Engineer: How does a small helical protein hold on to a greasy helical surface that has both positive and negative charges along its rim? That is the problem posed by this site on a HepT-like domain-containing protein from Cyanophyceae.

The target sequence is: MKIVLDQIDSIPEIASSPALASYINDFYKGCERISEVVAVTLDESLPQGKNWHQLLLNQVANTGDDRPPLWSQSLFLELDQYRKFRHLVLHTYSVDLDAKRVQELAYNLEPVFLKIKEDIVIFNAWLADASFQE

The starting minibinder, 78 residues long, is: NEEEDEEERSLEQIIAYLIFELFEIFPKLFRFLVKIFRRRGNGGRLRRLFRLFRRFRRSFERLFANEDFAEALFEYLQ

A model of the two together, with the target as the first chain:
């Protein structure tokens, strides 16, 4: 018979690690999907092998043959932290994620998203110009 | 009665909103790419682009259908 939990619904401070880690990873996967679109369709080259996640991020953060970088250098440095976090979670199988590290990444995600918006505006401007070149 | 801070958005609510914003911002990139490849007659790149875009959408649609995620997003938007 459970009683007390029915009266207290949510305490945000206690659900910090597994749920937050999942959302952080979902956010990074979205960014990686966009990186894949650029690599596959503009570069026609997608990295393979054990380090392909790292190679992909590096590839789209650099100038391509006929395209500017997708991610600026400053954004690349931030996204690389999220890539490393995802790799750590998947490979160490450590459920003892550092809650402080998870919270740091979560709090930093909004500034990272603002950088993403800025870089996407710049990249879309290049795309718009390229679409008029006929 | 208790203490203070009337309402604080949880990190989960904030991140759910940021994921939603990410989903809303990237389709414009896809539309520009479609325009370019269609104008240049590049059917191969266009086909790959649509495949990747469908995969992108499915990932987010599954997440948006998740009850906990949808509730966190709704709470953020109020």
């Amino acid at each position: 018979m459970k009683i007390v939990l029915d009266q207290i619904d949510s305490i945000p401070e206690i659900a910090s690690s597994p749920a937050l880690a999942s959302y952080i990873n979902d956010f990074y996967k979205g960014c990686e999907r966009i990186s894949e679109v650029v690599a596959v369709t503009l570069d026609e080259s997608l990295p393979q092998g054990k380090n392909w996640h790292q190679l992909l991020l590096n590839q789209v953060a650099n100038t391509g043959d006929d395209r500017p970088p997708l991610w600026s250098q400053s954004l690349f440095l931030e996204l690389d932290q999220y890539r490393k976090f995802r790799h750590l979670v998947l490979h160490t199988y450590s459920v003892d994620l550092d809650a402080k590290r998870v919270q740091e990444l979560a709090y930093n995600l909004e500034p990272v998203f603002l950088k993403i918006k800025e870089d996407i505006v710049i990249f879309n401007a290049w795309l718009a110009d390229a679409s008029f070149q006929e | 009665n208790e203490e203070e801070d009337e309402e604080e958005r949880s990190l989960e609510q904030i991140i759910a909103y940021l994921i939603f914003e990410l989903f809303e911002i990237f389709p414009k990139l896809f539309r520009f790419l479609v325009k370019i490849f269609r104008r240049r007659g590049n059917g191969g790149r266009l086909r790959r682009l649509f495949r990747l875009f469908r995969r992108f959408r499915r990932s987010f649609e599954r997440l948006f259908a998740n009850e906990d995620f949808a509730e966190a997003l709704f709470e953020y938007l109020q």

Analyst: All structures and binding effects here are model predictions, not experimental findings. The binder's first helix lies along hydrophobic target residues including Y23, F27, F113 and L127. Its second helix runs past the target's R33, E36, V37, V40 and E44, and its third reaches the target's Y23.

Engineer: Each step mutates the running best, initially the starting design. What does R55G do in the binder's second helix?

Analyst: It is expected to reduce affinity. The arginine forms a salt bridge with the target's E36 and rests against the target's R33, despite their like charges. Glycine only grazes R33, and several hydrophobic contacts along the first helix disappear. Losing the bridge may outweigh any relief from repulsion.

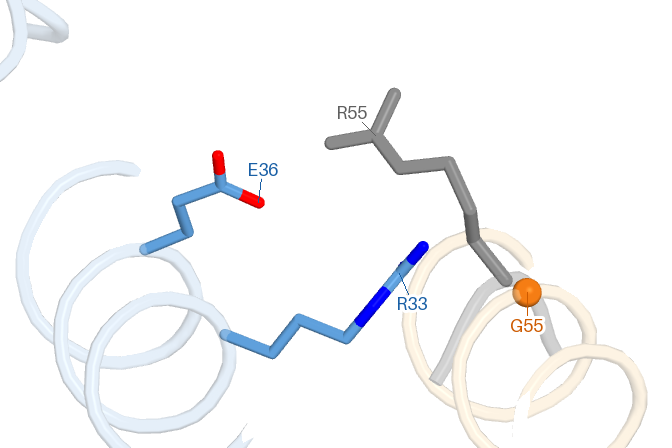
R55G beside target R33 and E36, with the old side chain gray, the new one orange and target residues blue. Only one of the repeated predictions is pictured each time, with dashes for its possible hydrogen bonds; the text follows the consensus of the predictions, so the two can differ.

Engineer: And F69L, in the third helix?

Analyst: Predicted affinity falls. Both phenylalanine and leucine contact the target's Y23, so the contacts alone don't explain the drop. A short, branched side chain may fit the tyrosine ring less well.

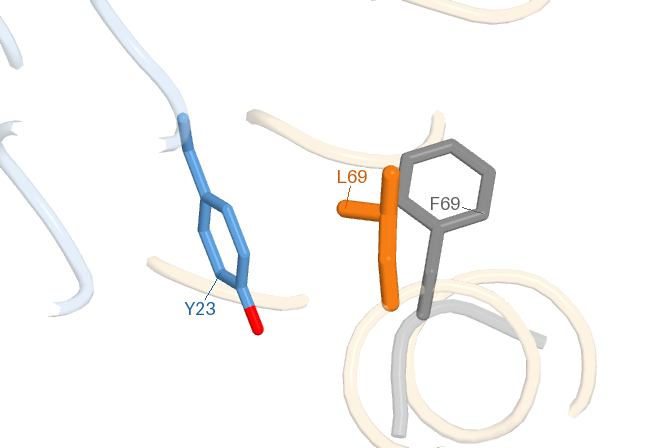
F69L with target Y23.

Engineer: What about L52W, in the second helix?

Analyst: It is predicted to diminish binding sharply. Leucine sits against the target's V37 and V40. Tryptophan keeps V40 but leaves V37, reaching the target's E36 and L46 instead, while binder R45 loses its hydrogen bond to the backbone of target T41. The large ring probably doesn't fit where leucine does.

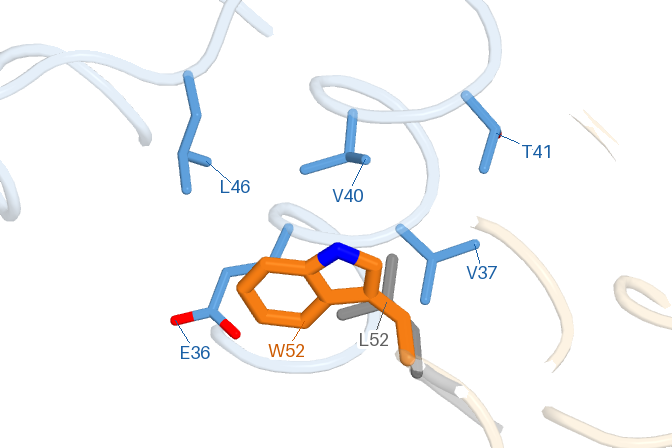
L52W among target E36, V37, V40, T41 and L46.

Engineer: How does F69M compare?

Analyst: Predicted affinity is essentially unchanged, so the starting design stays. Methionine keeps the contact with the target's Y23. An aromatic ring is evidently optional here, and a flexible chain may adapt to the tyrosine better than leucine does.

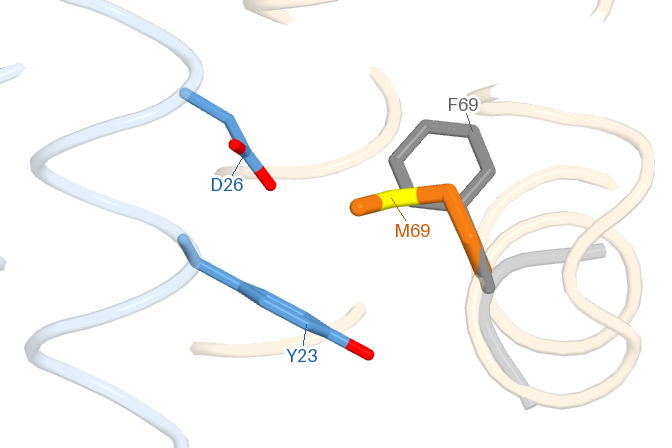
F69M near target Y23 and D26.

Engineer: What happens with R39I, late in the first helix?

Analyst: Predicted affinity falls steeply. Arginine donates a hydrogen bond to the backbone of the target's S131 and lies against its E134. Isoleucine still touches E134, but its side chain cannot make that bond. A hydrophobic group probably suits this polar tail of the target poorly.

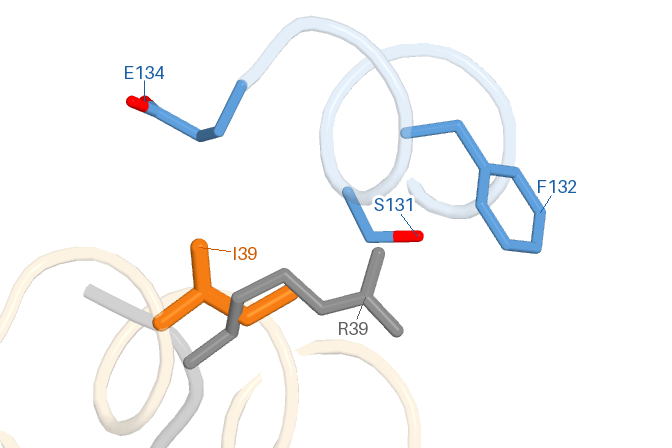
R39I with target S131, F132 and E134.

Engineer: And S59D, in the second helix?

Analyst: This mutation is expected to enhance affinity. Serine makes only glancing contact with the target's R33, whereas aspartate forms salt bridges with the target's K29 and R33. Placing an acid opposite this basic patch plausibly outweighs a lost contact between binder L29 and target L127. The S59D design becomes the running best.

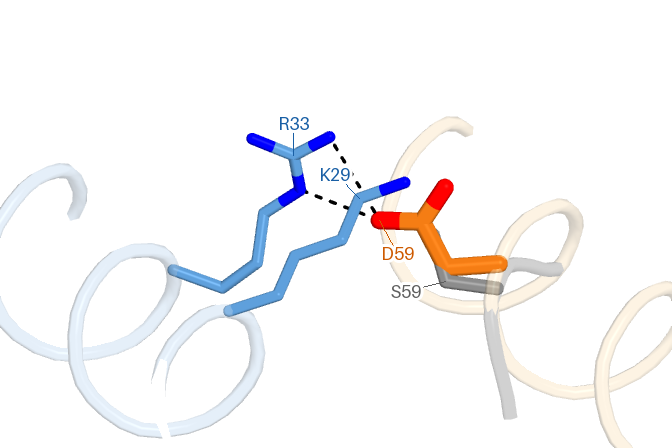
S59D with target K29 and R33.

Engineer: On that background, what does F32V do in the first helix?

Analyst: It is predicted to boost binding. Phenylalanine contacts the target's L127 and A128, and valine retains just L127. Binder F26 moves from target I34 to R33, binder L33 leaves target L42, and binder R39 loses its hydrogen bond to target S131.

These mostly lost contacts don't explain the gain, though a smaller side chain may let the helix settle more comfortably. They also suggest that the missing bond is not the whole story for R39I. The running best now carries S59D+F32V.

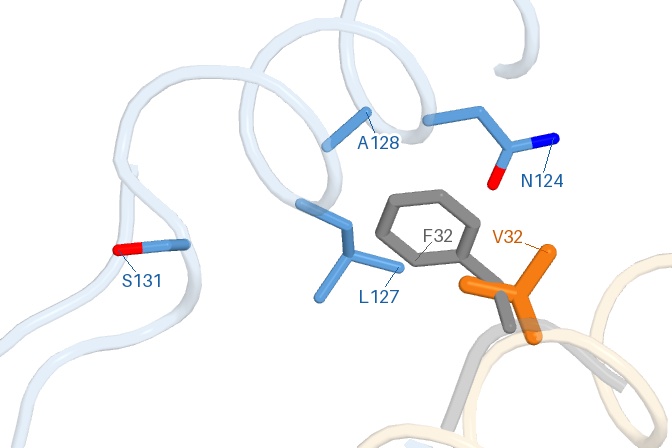
F32V near target N124, L127, A128 and S131.

Engineer: What about reversing a first-helix charge with E21K?

Analyst: The mutant is inferior by the score. Both side chains lie against the target's F113. Elsewhere, binder E12 loses a hydrogen bond to target Y23, while binder D59 regains a bridge to target K29 and binder F26 returns to target I34. That mixed exchange offers no clear cause.

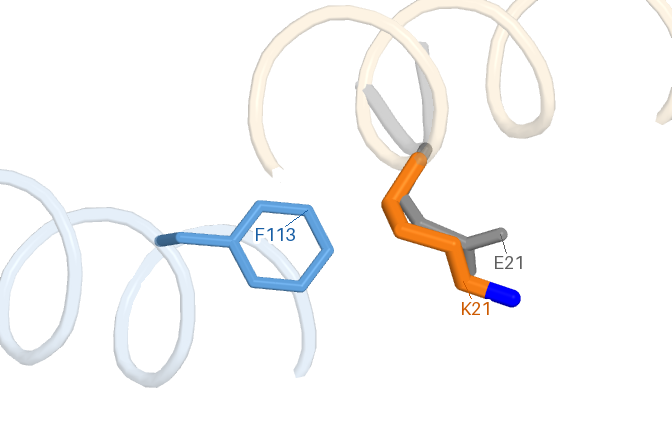
E21K with target F113.

Engineer: And E3D, in the binder's N-terminal loop?

Analyst: Predicted affinity holds about level. Neither acid has a lasting contact with the target, and the charge is preserved. Binder D59 picks up a contact with target K29, but the mutation is not carried forward.

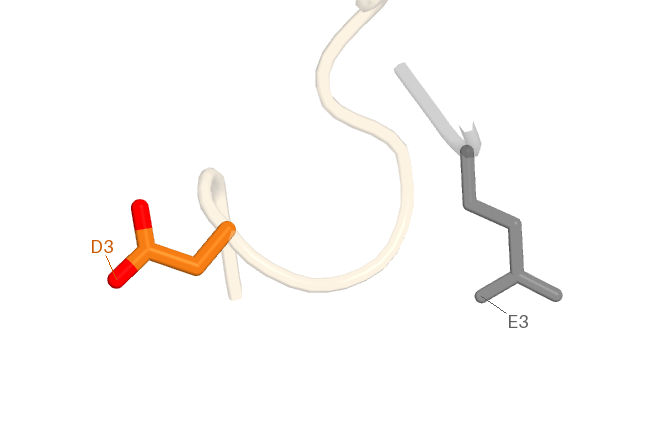
E3D, with the old binder laid onto the new pose and no target residue near enough to draw.

Engineer: How does F23H fare in the first helix?

Analyst: It is expected to reduce affinity. The binder's phenylalanine covers the target's G30, where the absence of a side chain leaves room for a ring. The more polar histidine makes no persistent target contact. Neighboring contacts rearrange, and binder E12 loses its hydrogen bond to target Y23. The glycine surface seems to prefer a hydrophobic cover.

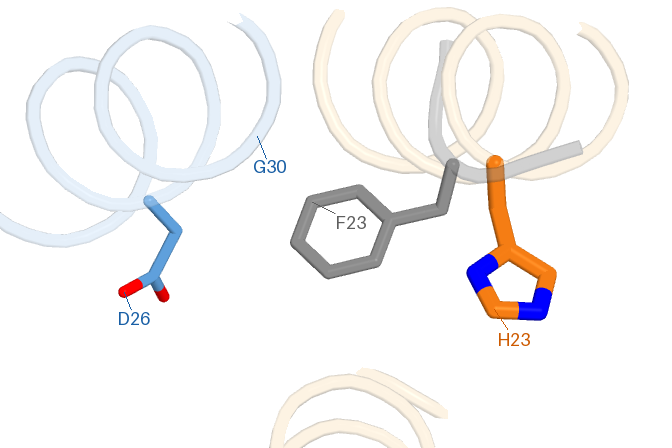
F23H near target D26 and G30.

Engineer: What does D5E do, in the N-terminal loop?

Analyst: It is about equal by the score and is not kept. Neither residue engages the target consistently. Binder R39 recovers its hydrogen bond to target S131, and binder D59 touches target K29, with no evident benefit.

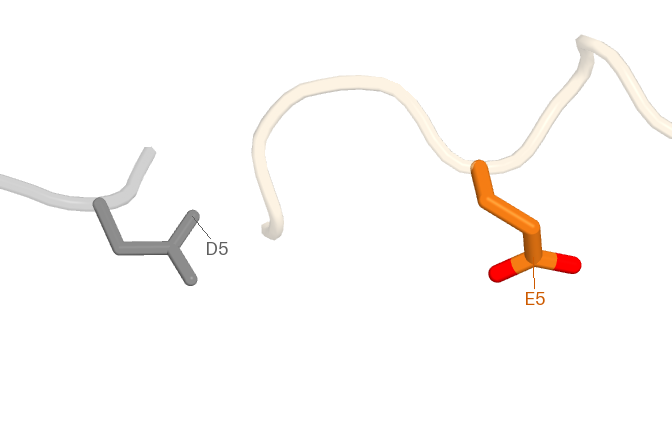
D5E, with the old binder superimposed on the new pose and no target residue within drawing range.

Engineer: And its neighbor, E4D?

Analyst: Predicted binding hardly moves, so the running best stands. This position also lacks any stable target contact before or after. Swapping one acid for another in this loop appears to matter little.

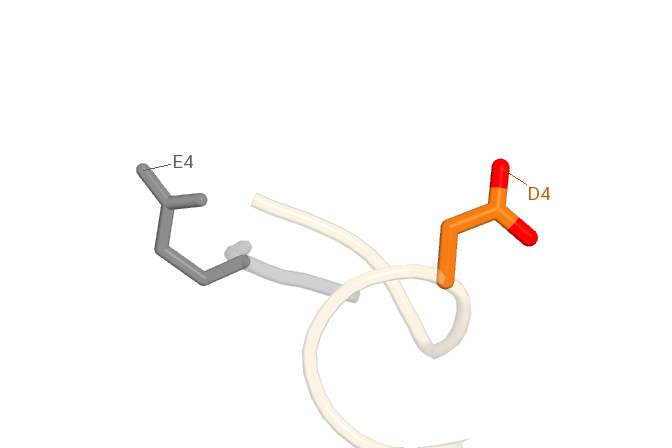
E4D, with the old binder overlaid on the new pose and no target residue close enough to show.

Engineer: Back in the second helix, what about L52K?

Analyst: It is far inferior by the score. Lysine keeps leucine's contacts with the target's V37 and V40 and even adds a salt bridge to its E36. However, binder L29 loses target V37, and binder F69 loses a backbone hydrogen bond to target Y23. Bringing a charge against the valines may cost more than the bridge returns. Together with L52W, this suggests a need for a compact hydrophobic side chain.

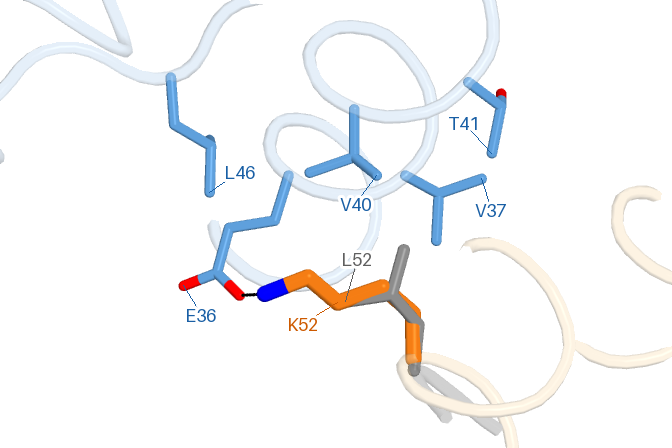
L52K among target E36, V37, V40, T41 and L46.

Engineer: What does R55G do now that S59D+F32V is in place?

Analyst: This time predicted affinity stays about the same. The salt bridge to the target's E36 goes again, but glycine's backbone makes a hydrogen bond to the target's R33. Binder D59, already paired with R33, may make the arginine dispensable, although F32V also distinguishes this background from the earlier one. The mutation is not retained.

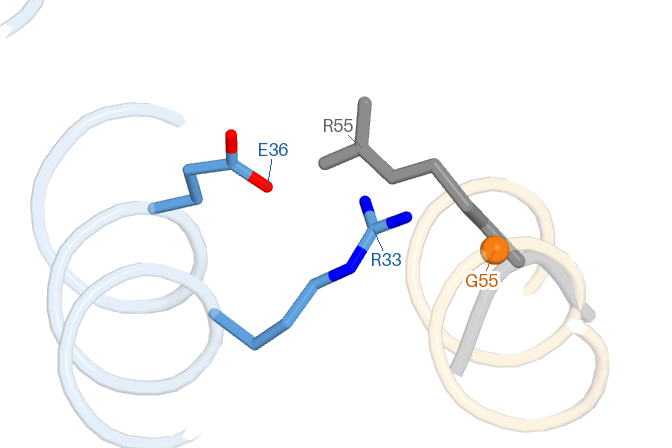
R55G on the S59D+F32V background, with target R33 and E36.

Engineer: And R55L at the same position?

Analyst: It is expected to leave affinity roughly unchanged. Leucine keeps the contact with the target's R33, dropping both the bridge to the target's E36 and the like-charge clash. Those effects may cancel, and the running best keeps its arginine.

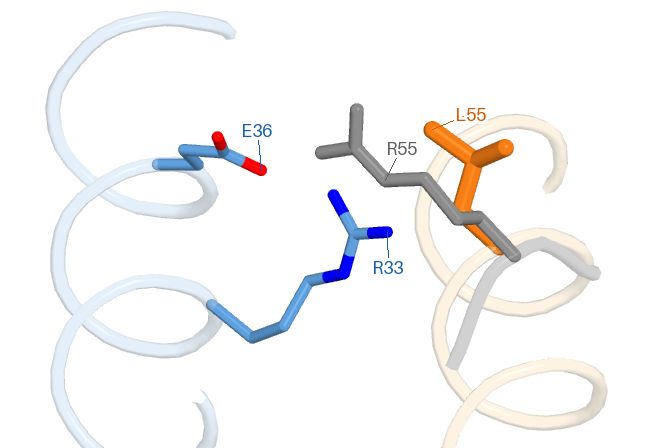
R55L with target R33 and E36.

Engineer: What happens with I15E, in the first helix?

Analyst: It is predicted to diminish binding greatly. Isoleucine nestles among the target's Y23, A106 and L109. Glutamate holds none of them, and the binder shifts its pose. Binder L11 loses target Y107, R48 loses its bridge to target E44, and F69 loses its backbone bond to target Y23. The likely cause is the cost of burying a charge in a hydrophobic pocket.

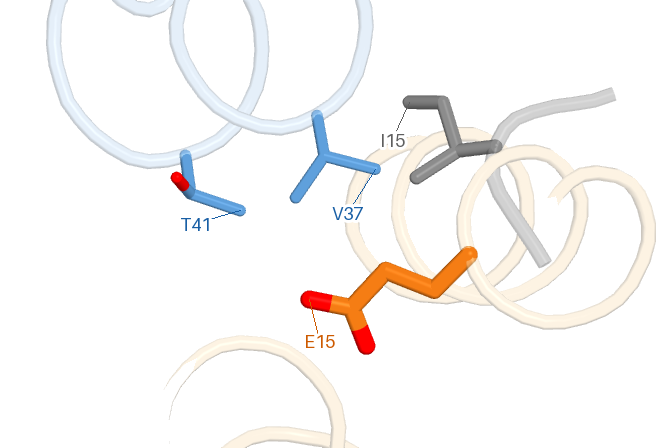
I15E, with the old binder laid onto the new pose and target V37 and T41 drawn.

Engineer: How about L33H, further along that helix?

Analyst: Predicted affinity shows no real change. Leucine touches the target's L127. Histidine keeps that contact, reaches the target's V37, T41 and L42, and hydrogen bonds to T41. Meanwhile binder V32 loses target L127, F37 loses target L42, and R48 loses its bridge to target E44. Gains and losses seem to balance, and the mutation is not adopted.

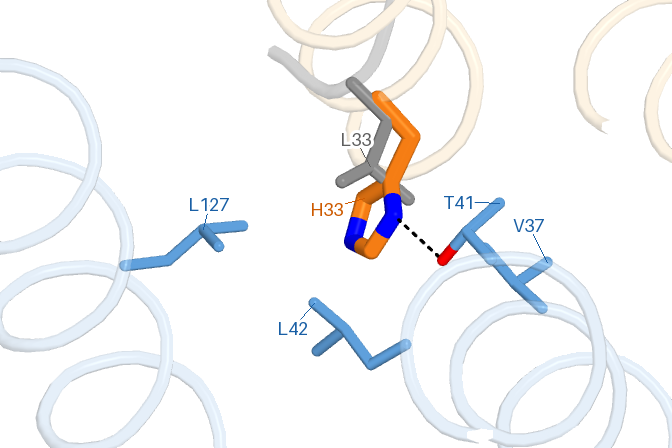
L33H among target V37, T41, L42 and L127.

Engineer: And R40Q, at the end of the first helix?

Analyst: It is comparable by the score, leaving the running best in place. Arginine lies against the target's Q133, while glutamine finds no regular partner. That peripheral contact appears to contribute little.

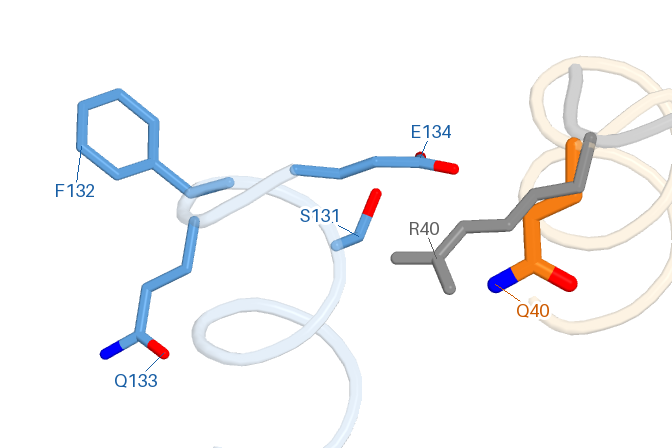
R40Q near target S131, F132, Q133 and E134.

Engineer: Which design comes out best overall?

Analyst: The one carrying S59D+F32V. It has higher predicted affinity than the start, and its interface is modelled with confidence.

Its sequence is: NEEEDEEERSLEQIIAYLIFELFEIFPKLFRVLVKIFRRRGNGGRLRRLFRLFRRFRRDFERLFANEDFAEALFEYLQ

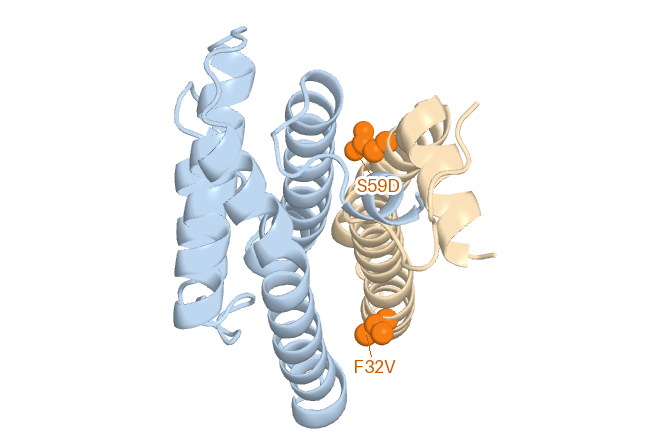
The final complex, with the target pale blue, the binder pale orange and the side chains changed by S59D+F32V as orange spheres.

Engineer: So what does this target want from a binder?

Analyst: The predictions favor a hydrophobic face with well-fitted side chains. Binder I15 fills the pocket at target Y23, A106 and L109, F23 covers target G30, and L52 fits target V37 and V40. Binder L11, L18, I19 and L22 extend that face, though no step tests them. Against target Y23, binder position 69 does better with phenylalanine or methionine than leucine, and beside target L127, position 32 favors valine over phenylalanine.

Around the rim, the predictions favor an acid at binder position 59, facing target K29 and R33, along with arginine over isoleucine at 39 and glutamate over lysine at 21. Binder position 55 is tolerant once S59D+F32V is present, while histidine at 33, glutamine at 40 and acid swaps in the N-terminal loop make little difference.

They argue against charges at binder positions 15 and 52, a bulky ring at 52 and a polar ring at 23. An extra salt bridge or a longer set of contacts does not by itself raise predicted affinity.